The target is a flavodoxin-like domain-containing protein from Corynebacterium, and the binder is a nanobody, a single antibody domain of 115 residues that reaches its target mainly through three loops, CDR1 to CDR3.

Target sequence: MRPCLLVVHHSPTHTLRAATDTVLRAAEAAAAEINATLPAERHLEVRERDALEPDATELLGASALLFGTSANFGYISGALKHYFDSTYLQVTTDESYTARAVPFGYWIRGGYDTTGAQKAMDAITTGYGWTMASSPVCFTGDPVPHSDDLRALAENTVGAWYAALD

Starting binder sequence: QVQLQESGGGLVQPGGSLRLSCAASGSSVSRYNIGWYRQPPGKQREWVATILPTGRLFYADSVKGRFAISRDNAKNTVYLQMNDLKPEDTAVYYCNARWMDLQSWGQGTQVTVSS

Folding the sequences together gives this model.
């Protein structure tokens, strides 16, 4: 199976989409540069997944992960919670799966406060056992001032995947 | 086949700085993805930083903002500038060159951060 950076998000507003697109473009650019130095069977594909369309088999097959969410009423978006609720049992009970070998990162955009959403993300992702590749990007308001941080999140996640290749 | 030799390790106090060198021979350093890795005492080797032929840089989260990787093509050398050093940075530091399925490692240089 080809390596895949899976970017799971639900971005129903222009503001959330802008943050998501910044992450996707940075991940694709970093992957393209790394892929030029790798044999074709090792090329990293960047794949987008709407959190409302969970696919546990896809998650099991991912080589690296990025999660994006709004902060809603002190918690993550219902869409991303649905994704985790729908995939947790299958992924965490698969005996062939080595979660600690999978680098991940996440970003949170809130209108007000992101601390409850961050606490939730940390608790949930600890349950899966993935390895954090970069500090999360948690912010309120306009994503444009946070574009460098969002790009770094994506780039560091790709870099962590690459650094772990045998 | 490229050959790599690290240098510049030593004993340094917490908060200090050190610059490691990875000198390449047998091929141009700019041809490869050059990475720095470290092996702390009693732990597995872990990634620190990487520079691609294009000049793109990647950093492990634990060293971001404190370490800087760079390349001098004229000297055929990659550097790791380490600032604000902490006891947990104590390790043997290795450089690695990778291109496609080919991989070469240096011998390593010891960095010790201690009062």
């Amino acid at each position: 199976m080809r390596p895949c950076l899976l970017v799971v998000h639900h971005s129903p507003t222009h503001t959330l989409r802008a943050a998501t697109d910044t992450v996707l473009r940075a991940a694709e650019a970093a992957a393209a540069e790394i892929n030029a130095t790798l044999p074709a069977e090792r090329h990293l594909e960047v794949r987008e997944r709407d959190a409302l369309e969970p696919d546990a088999t896809e998650l099991l097959g991912a080589s690296a992960l990025l999660f994006g969410t709004s902060a809603n009423f002190g918690y993550i978006s219902g869409a991303l919670k649905h994704y985790f609720d729908s995939t947790y049992l299958q992924v965490t009970t698969d005996e062939s799966y080595t979660a600690r070998a999978v680098p991940f990162g996440y970003w949170i955009r809130g209108g007000y406060d992101t601390t409850g959403a961050q606490k939730a993300m940390d608790a949930i992702t600890t349950g899966y056992g993935w390895t954090m590749a970069s500090s999360p990007v948690c912010f309120t308001g306009d994503p444009v001032p946070h574009s460098d941080d969002l790009r770094a999140l994506a780039e560091n996640t790709v870099g962590a995947w690459y650094a772990a290749l045998d | 086949q490229v050959q790599l030799q690290e240098s510049g390790g030593g004993l340094v106090q917490p908060g200090g700085s050190l610059r490691l060198s990875c000198a390449a021979s047998g091929s141009s350093v700019s041809r490869y993805n050059i990475g720095w890795y470290r092996q702390p005492p009693g732990k597995q080797r872990e990634w620190v930083a990487t520079i691609l032929p294009t000049g793109r840089l990647f950093y492990a989260d634990s060293v971001k903002g404190r370490f800087a990787i760079s390349r001098d093509n004229a000297k055929n050398t990659v550097y790791l500038q380490m600032n604000d050093l902490k006891p947990e940075d104590t390790a043997v530091y290795y450089c690695n060159a990778r291109w496609m399925d080919l991989q070469s490692w240096g011998q390593g240089t010891q960095v010790t951060v201690s009062s």

Residues are numbered sequentially along each chain as shown. Every structure and every verdict on binding described here is computed, not measured.

In the starting model, the nanobody sits on a surface built from target helices and the loops beside them. Its CDR2 lies over the helical residues Ala30, Glu33 and Ile34 and reaches Glu155 and Gly159. Here binder Arg56 forms salt bridges with target Glu33 and Glu155, Thr54 hydrogen-bonds to Glu33, and Phe58 packs on Ala30, Ile34, Glu155 and Gly159. From CDR1, binder Asn33 hydrogen-bonds to target Thr37 and Tyr162. In CDR3, Arg98 hydrogen-bonds to the backbone of target Leu165 and Asp166, Trp99 packs on Thr37, and Met100 pairs backbone to backbone with Thr37 while packing on Thr37, Leu38 and Pro39. At the edge, framework Asp61 hydrogen-bonds to target Ser135. Two like-charge pairs stand out: binder Asp101 near target Glu41, and binder Arg98 near target Arg42.

The first mutant has two substitutions, leucine in place of Arg56 in CDR2 and threonine in place of Asp101 in CDR3. It is predicted to outperform the starting design by a wide margin, and becomes the best design so far. Arg56 loses its salt bridges to target Glu33 and Glu155, yet Leu56 still packs on Ala30 and Glu33. Thr101 makes only slight contact with target Pro39, but it no longer sets a negative charge near Glu41. Relief of that repulsion may contribute, though the pair of substitutions cannot be separated. The backbone of binder Tyr59 also gains a hydrogen bond to target Asn156.

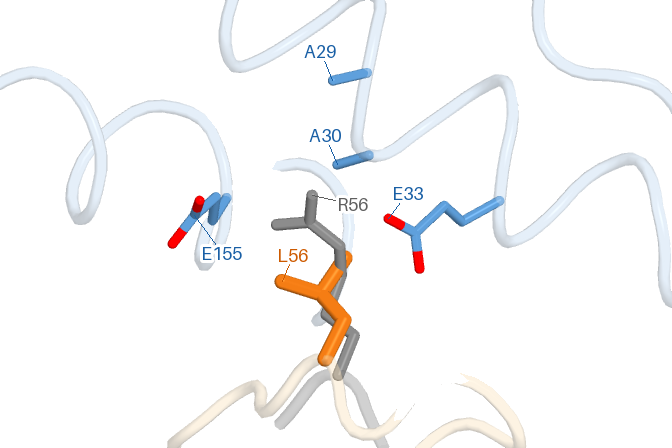
Leucine in place of Arg56, with the old side chain in gray, the new one in orange and target residues Ala29, Ala30, Glu33 and Glu155 in blue. These views use one predicted model apiece and draw its polar contacts as dashes; some don't hold up in repeat predictions, and the text doesn't count them.

The next mutant has leucine in place of Phe58, in CDR2. It is expected to lose affinity for the target, so Phe58 stays. The phenylalanine packs on target Ala30, Ile34, Glu155 and Gly159; the leucine keeps only Glu155 and Gly159. A smaller side chain without an aromatic ring probably covers less of this surface, and new packing of Pro53 on Thr37 does not make up the difference.

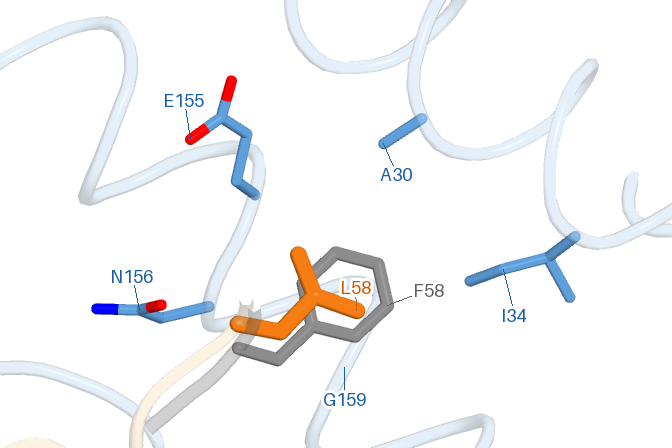
Leucine in place of Phe58, with target residues Ala30, Ile34, Glu155, Asn156 and Gly159.

Another mutant puts arginine in place of Leu56 and isoleucine in place of Leu57, its neighbor in CDR2. Our model suggests that this pair hinders recognition of the target, and neither substitution is kept. Arg56 restores the salt bridges to target Glu33 and Glu155 and still packs on Ala30 and Glu33. Residue 57, which only grazes Asn156 as leucine, has no lasting contact as isoleucine, and the Tyr59 backbone hydrogen bond to Asn156 disappears. The regained salt bridges evidently do not compensate in the model, perhaps because charged groups must give up water to form them. Which substitution does the harm remains open.

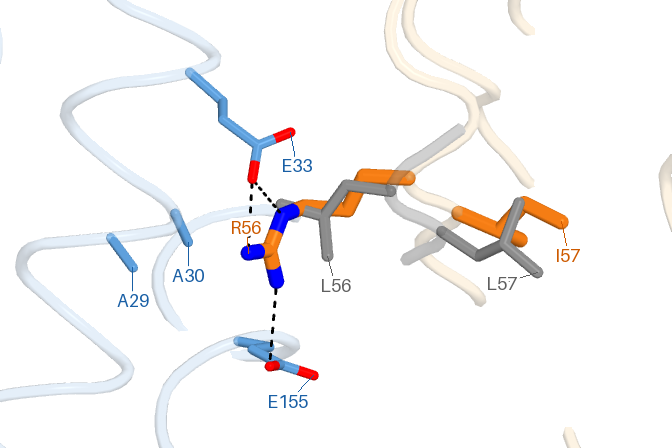
Arginine in place of Leu56, from the mutant that also has isoleucine in place of Leu57, with target residues Ala29, Ala30, Glu33 and Glu155.

Position 58 changes again, now with arginine in place of Phe58. Once this substitution is introduced, the binder becomes a much weaker one by prediction, and the best design so far stands. Phe58 rests against target Ala30, Ile34, Glu155 and Gly159. For the arginine, the model settles on no placement that can be trusted, so there are no new contacts to read. A likely reason is that a long, charged side chain suits the largely nonpolar part of this site poorly, even with Glu155 nearby.

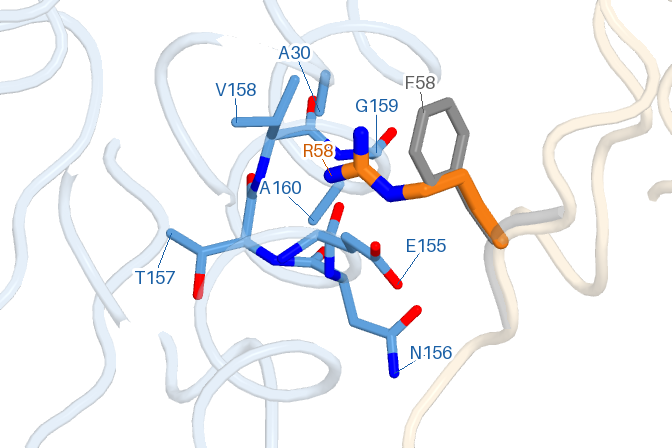
Arginine in place of Phe58, laid onto the earlier design's pose, with target residues Ala30, Glu155, Asn156, Thr157, Val158, Gly159 and Ala160.

In CDR1, a mutant has threonine in place of Asn33. Relative to the best design so far, this substitution weakens the predicted association with the target, and asparagine is retained. Asn33 hydrogen-bonds to both target Thr37 and Tyr162 and packs on both. Thr33 keeps its contacts with Tyr162 but loses those with Thr37. The threonine is polar but smaller, so it may be unable to serve both partners. Leu52 and Pro53 pick up some packing nearby, without rescuing the prediction.

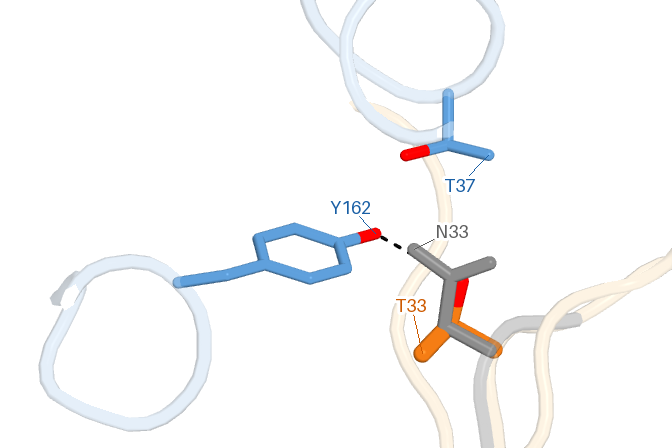
Threonine in place of Asn33, with target residues Thr37 and Tyr162.

Two loops change together in the mutant with phenylalanine in place of Leu56 and leucine in place of Arg98. It is predicted to fall far behind the best design so far, and is set aside. Phe56 packs on target Ala30 and Glu33, as leucine does, and adds Glu155. Arg98, by contrast, loses its hydrogen bonds to the backbone of Leu165 and Asp166; Leu98 packs on Tyr162 instead. A nonpolar side chain cannot replace those hydrogen bonds, which may explain much of the drop. Trp99 and Met100 also lose their packing on Thr37, and the two substitutions are not tested apart here.

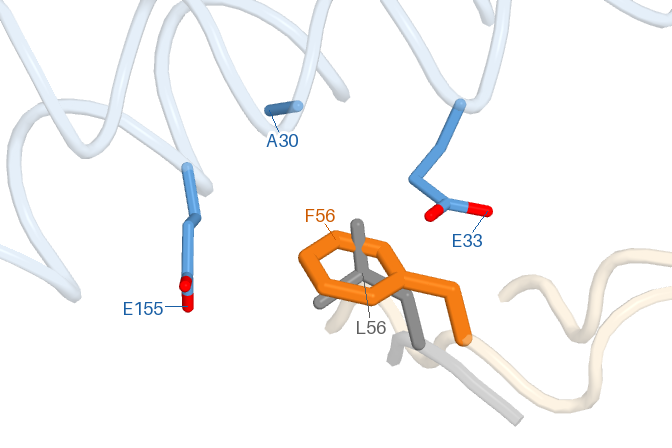
Phenylalanine in place of Leu56, from the mutant that also has leucine in place of Arg98, with target residues Ala30, Glu33 and Glu155.

The same phenylalanine in place of Leu56 returns, this time with serine in place of Thr54. This mutant is expected to keep roughly the affinity of the best design so far, which therefore remains the reference. Ser54 preserves the hydrogen bond to target Glu33 but not the packing on it, as fits a hydroxyl side chain that lacks threonine's methyl group. Phe56 packs on Ala30 and Glu33, just as leucine does. The Tyr59 backbone hydrogen bond to Asn156 is lost, while Asp61 gains one to Ser134. Phenylalanine at 56 is thus tolerable in this pairing, which casts more suspicion on the loss of Arg98 in the previous mutant.

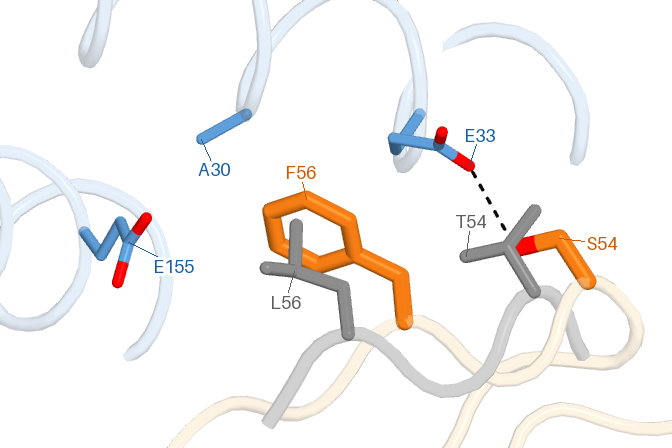
Phenylalanine in place of Leu56, from the mutant that also has serine in place of Thr54, with target residues Ala30, Glu33 and Glu155.

Next come serine in place of Pro53 and arginine in place of Phe58. Our model suggests that the pair strongly hinders recognition of the target, and the best design so far is unchanged. Pro53 makes only slight contact with target Thr37, whereas Phe58 packs broadly on Ala30, Ile34, Glu155 and Gly159. Neither new side chain is placed with confidence. Arginine at 58 is already predicted to be very harmful alone, so it is enough to account for the result; what serine adds cannot be told.

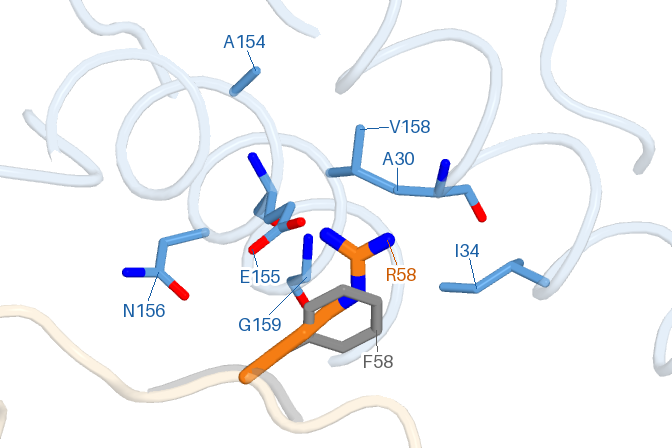
Arginine in place of Phe58, from the mutant that also has serine in place of Pro53, laid onto the earlier design's pose, with target residues Ala30, Ile34, Ala154, Glu155, Asn156, Val158 and Gly159.

A further CDR2 mutant combines methionine in place of Leu52 with valine in place of Phe58. Once both are introduced, the binder becomes a far weaker one in the prediction, and both are dropped. Leu52 packs on target Glu33 and Ile34, and Phe58 on Ala30, Ile34, Glu155 and Gly159. Valine is much smaller than phenylalanine and may leave part of that surface uncovered, but no reliable placement of either new side chain exists to confirm this or to divide the blame.

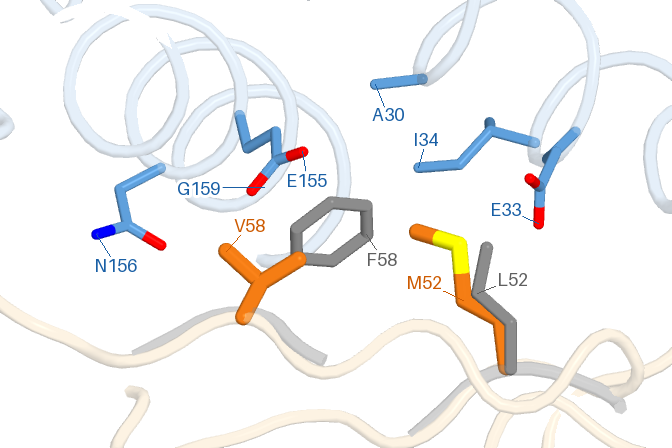
Valine in place of Phe58 and methionine in place of Leu52, laid onto the earlier design's pose, with target residues Ala30, Glu33, Ile34, Glu155, Asn156 and Gly159.

CDR3 is altered at two places by lysine in place of Arg98 and tyrosine in place of Thr101. Relative to the best design so far, these substitutions weaken the predicted association, and they are not carried forward. Lys98 keeps the positive charge and a hydrogen bond to the backbone of target Leu165, but loses the one to Asp166. Tyr101 packs on Pro39 and hydrogen-bonds to Glu41, more than Thr101 manages. Lysine has fewer hydrogen-bonding groups than arginine, which may outweigh the gains at 101, though the two effects are not separated.

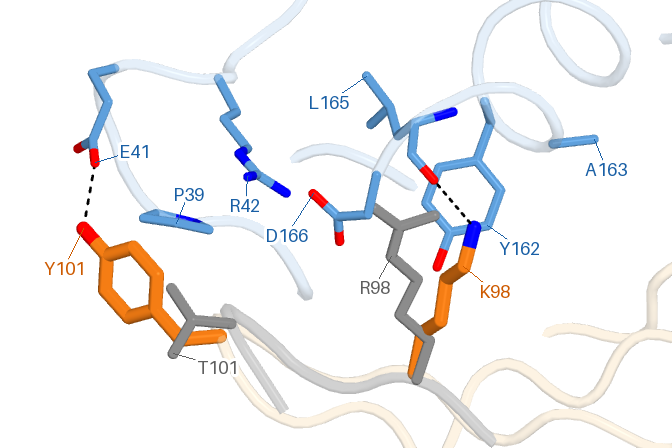
Lysine in place of Arg98 and tyrosine in place of Thr101, with target residues Pro39, Glu41, Arg42, Tyr162, Ala163, Leu165 and Asp166.

At position 56, tryptophan in place of Leu56 is now the only substitution. The mutant is predicted to underperform the best design so far, and leucine remains. Trp56 touches more of the target than Leu56 does, packing on Ala29 and Glu155 as well as Ala30 and Glu33. More contact is therefore not enough; the bulk of the ring system may strain the fit. The Tyr59 backbone hydrogen bond to Asn156 is lost too, but the mutant with Ser54 and Phe56 also loses it and holds level, so that loss alone is a poor explanation.

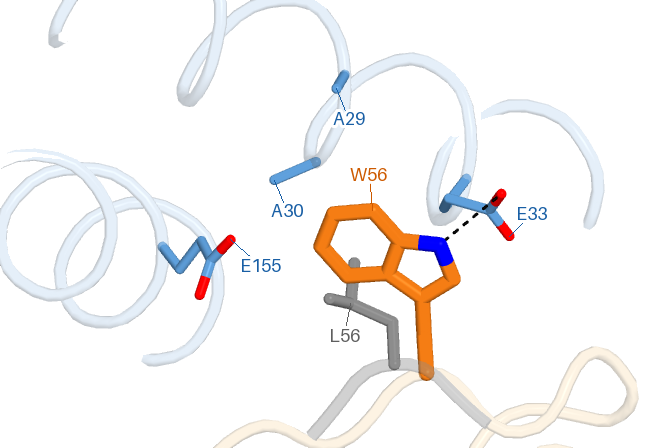
Tryptophan in place of Leu56, with target residues Ala29, Ala30, Glu33 and Glu155.

The same tryptophan in place of Leu56 is then joined by methionine in place of Trp99. This mutant is expected to lose a great deal of affinity for the target, and the best design so far holds its place. Trp56 makes the same contacts as when it stands alone. The difference lies in CDR3, where Trp99 packs on target Thr37 and Met99 finds no stable partner. Because the predicted loss is larger than with Trp56 alone, methionine appears to add harm of its own in this setting, perhaps because it lacks a broad aromatic face.

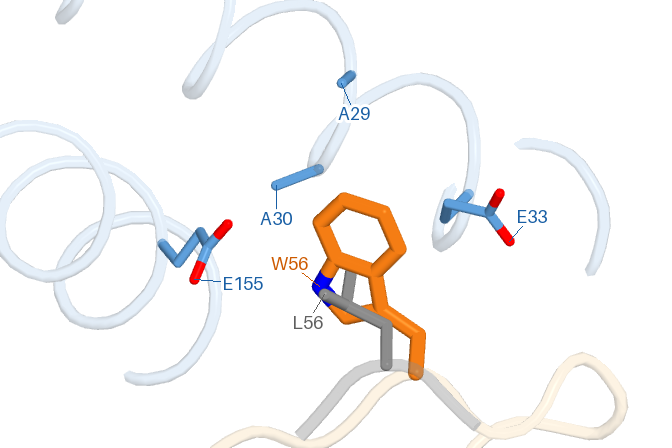
Tryptophan in place of Leu56, from the mutant that also has methionine in place of Trp99, with target residues Ala29, Ala30, Glu33 and Glu155.

Two neighboring leucines change in the next mutant: isoleucine in place of Leu56 and isoleucine in place of Leu57. Our model suggests that this pair severely hinders recognition of the target, so both leucines stay. Ile56 still packs on target Glu33 but loses Ala30, and Ile57 loses the slight touch on Asn156. The Tyr59 backbone hydrogen bond to Asn156 goes as well. Isoleucine is as greasy as leucine but branches closer to the backbone, so shape, rather than polarity, may be at fault. The share of each substitution is unknown.

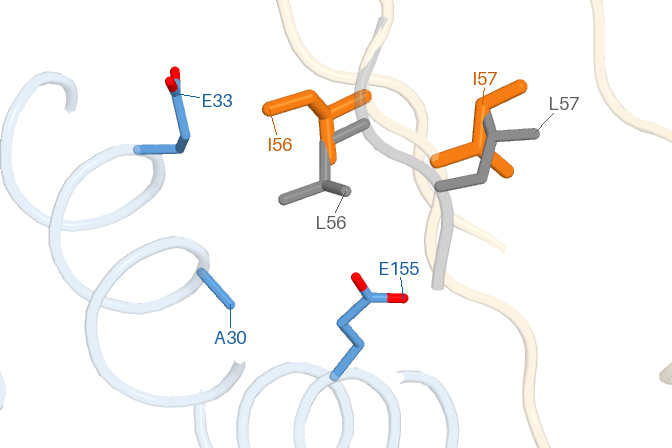
Isoleucine in place of Leu56 and of Leu57, with target residues Ala30, Glu33 and Glu155.

The following mutant has isoleucine in place of Pro53 and tyrosine in place of Trp99. Once these are introduced, the binder becomes a tighter one by prediction, and the mutant is now the best design so far. The contacts hardly show why. Ile53 grazes target Thr37 much as proline does, Tyr99 packs on Thr37 as tryptophan does, and Leu52 even gives up its packing on Glu33. What can be said is that tyrosine keeps an aromatic ring against Thr37; the source of the gain is not visible.

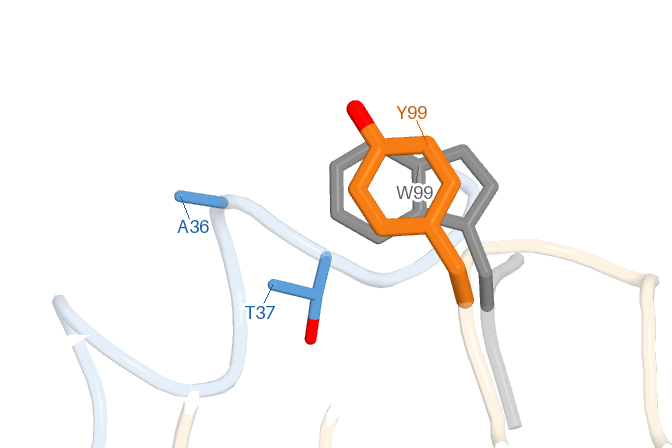
Tyrosine in place of Trp99, from the mutant that also has isoleucine in place of Pro53, with target residues Ala36 and Thr37.

On this new background, phenylalanine in place of Leu56 is paired with tryptophan in place of Arg98. Relative to the best design so far, the pair greatly weakens the predicted association, and neither is retained. Arg98 hydrogen-bonds to the backbone of target Tyr162 and Leu165 and packs on both, while Leu56 packs on Ala30, Glu33 and Glu155. The model offers no dependable position for either replacement. Tryptophan lacks arginine's charge and most of its hydrogen-bonding capacity, a plausible reason for the loss, though Phe56 cannot be excluded as a contributor.

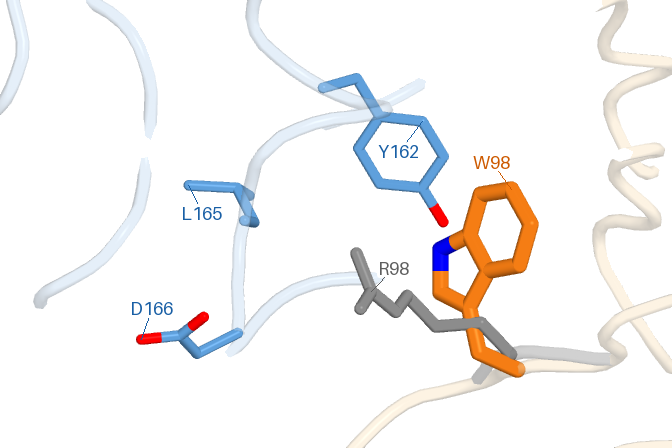
Tryptophan in place of Arg98, from the mutant that also has phenylalanine in place of Leu56, laid onto the earlier design's pose, with target residues Tyr162, Leu165 and Asp166.

Leucine in place of Phe58, seen earlier, is now made beside Ile53 and Tyr99. The mutant is predicted to outperform the best design so far, and takes over that role. Again the contacts do not explain the result: Leu58 packs only on target Glu155, where Phe58 also covers Ala30, Ile34 and Gly159, and Asn33 loses its packing on Thr37. The same substitution is predicted to be harmful when residues 53 and 99 are proline and tryptophan. Its value therefore depends on one or both of those neighbors, and a substitution rejected once is not rejected for every background.

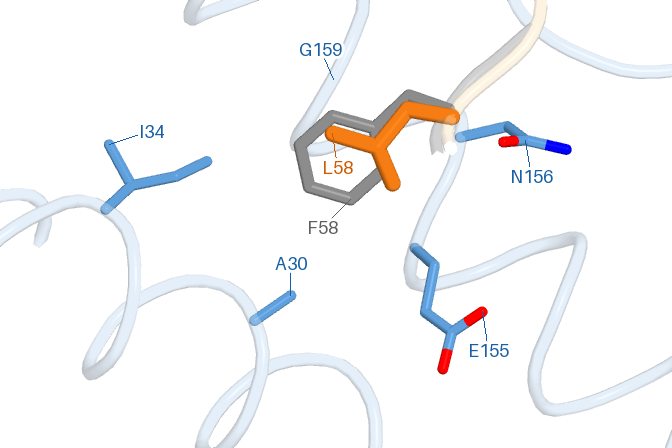
Leucine in place of Phe58, with target residues Ala30, Ile34, Glu155, Asn156 and Gly159.

The last mutant has tyrosine in place of Leu57 and threonine in place of Arg98. It is expected to lose much of its affinity for the target, and the best design so far is kept. Leu57 only brushes target Asn156, but Arg98 hydrogen-bonds to the backbone of Tyr162, Leu165 and Asp166 and packs on Leu165. Neither replacement is confidently placed. Threonine is short and uncharged, and probably cannot span the same set of partners; the part played by Tyr57 is unresolved.

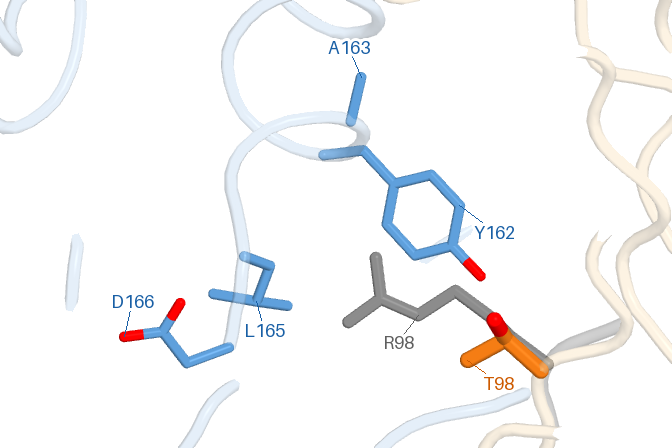
Threonine in place of Arg98, from the mutant that also has tyrosine in place of Leu57, with target residues Tyr162, Ala163, Leu165 and Asp166.

The overall best is thus the mutant that gained Leu58, which also carries Ile53, Leu56, Tyr99 and Thr101. It is predicted to be far better than the starting design.

Final binder sequence: QVQLQESGGGLVQPGGSLRLSCAASGSSVSRYNIGWYRQPPGKQREWVATILITGLLLYADSVKGRFAISRDNAKNTVYLQMNDLKPEDTAVYYCNARYMTLQSWGQGTQVTVSS

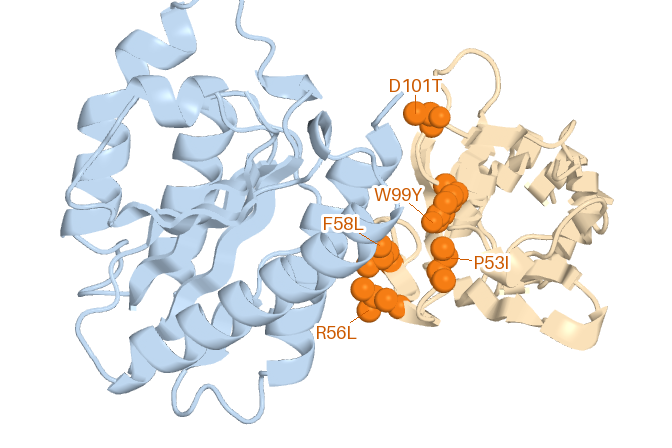
The whole final complex, with the target in pale blue, the binder in pale orange and the side chains that differ from the starting design as orange spheres.

Taken together, the predictions favor a binder that meets this target with a few well-placed polar groups and side chains of moderate size. At position 98, they favor arginine, whose side chain hydrogen-bonds to the backbone of target Tyr162, Leu165 and Asp166. Leucine, lysine, tryptophan and threonine all accompany predicted losses there, although each arrives with a second substitution. At 33, asparagine reaches both Thr37 and Tyr162, and threonine alone does worse.

At 56, facing Ala30 and Glu33, leucine is favored. Tryptophan is worse by itself, while phenylalanine holds level beside Ser54. Arginine and isoleucine appear only in losing pairs with Ile57, so their own effects are less certain. Leu57 is best left alone for now, since every mutant that changes it is predicted to lose, always with a partner. At 58, arginine is to be avoided; the choice between phenylalanine and leucine depends on the residues at 53 and 99. At 99, an aromatic side chain against Thr37 is favored, and methionine is not.

At 54, a small hydroxyl side chain maintains the hydrogen bond to Glu33. At 101, uncharged threonine seems preferable to aspartate near Glu41, though that change came together with Leu56. Asp61, with its hydrogen bonds to Ser135, and Met100, on Thr37, Leu38 and Pro39, persist in the final model but are never varied, so their importance is inferred from contacts alone. The broader lesson is that added contacts or salt bridges do not guarantee a better prediction, and that a substitution is best judged in the background where it will be used.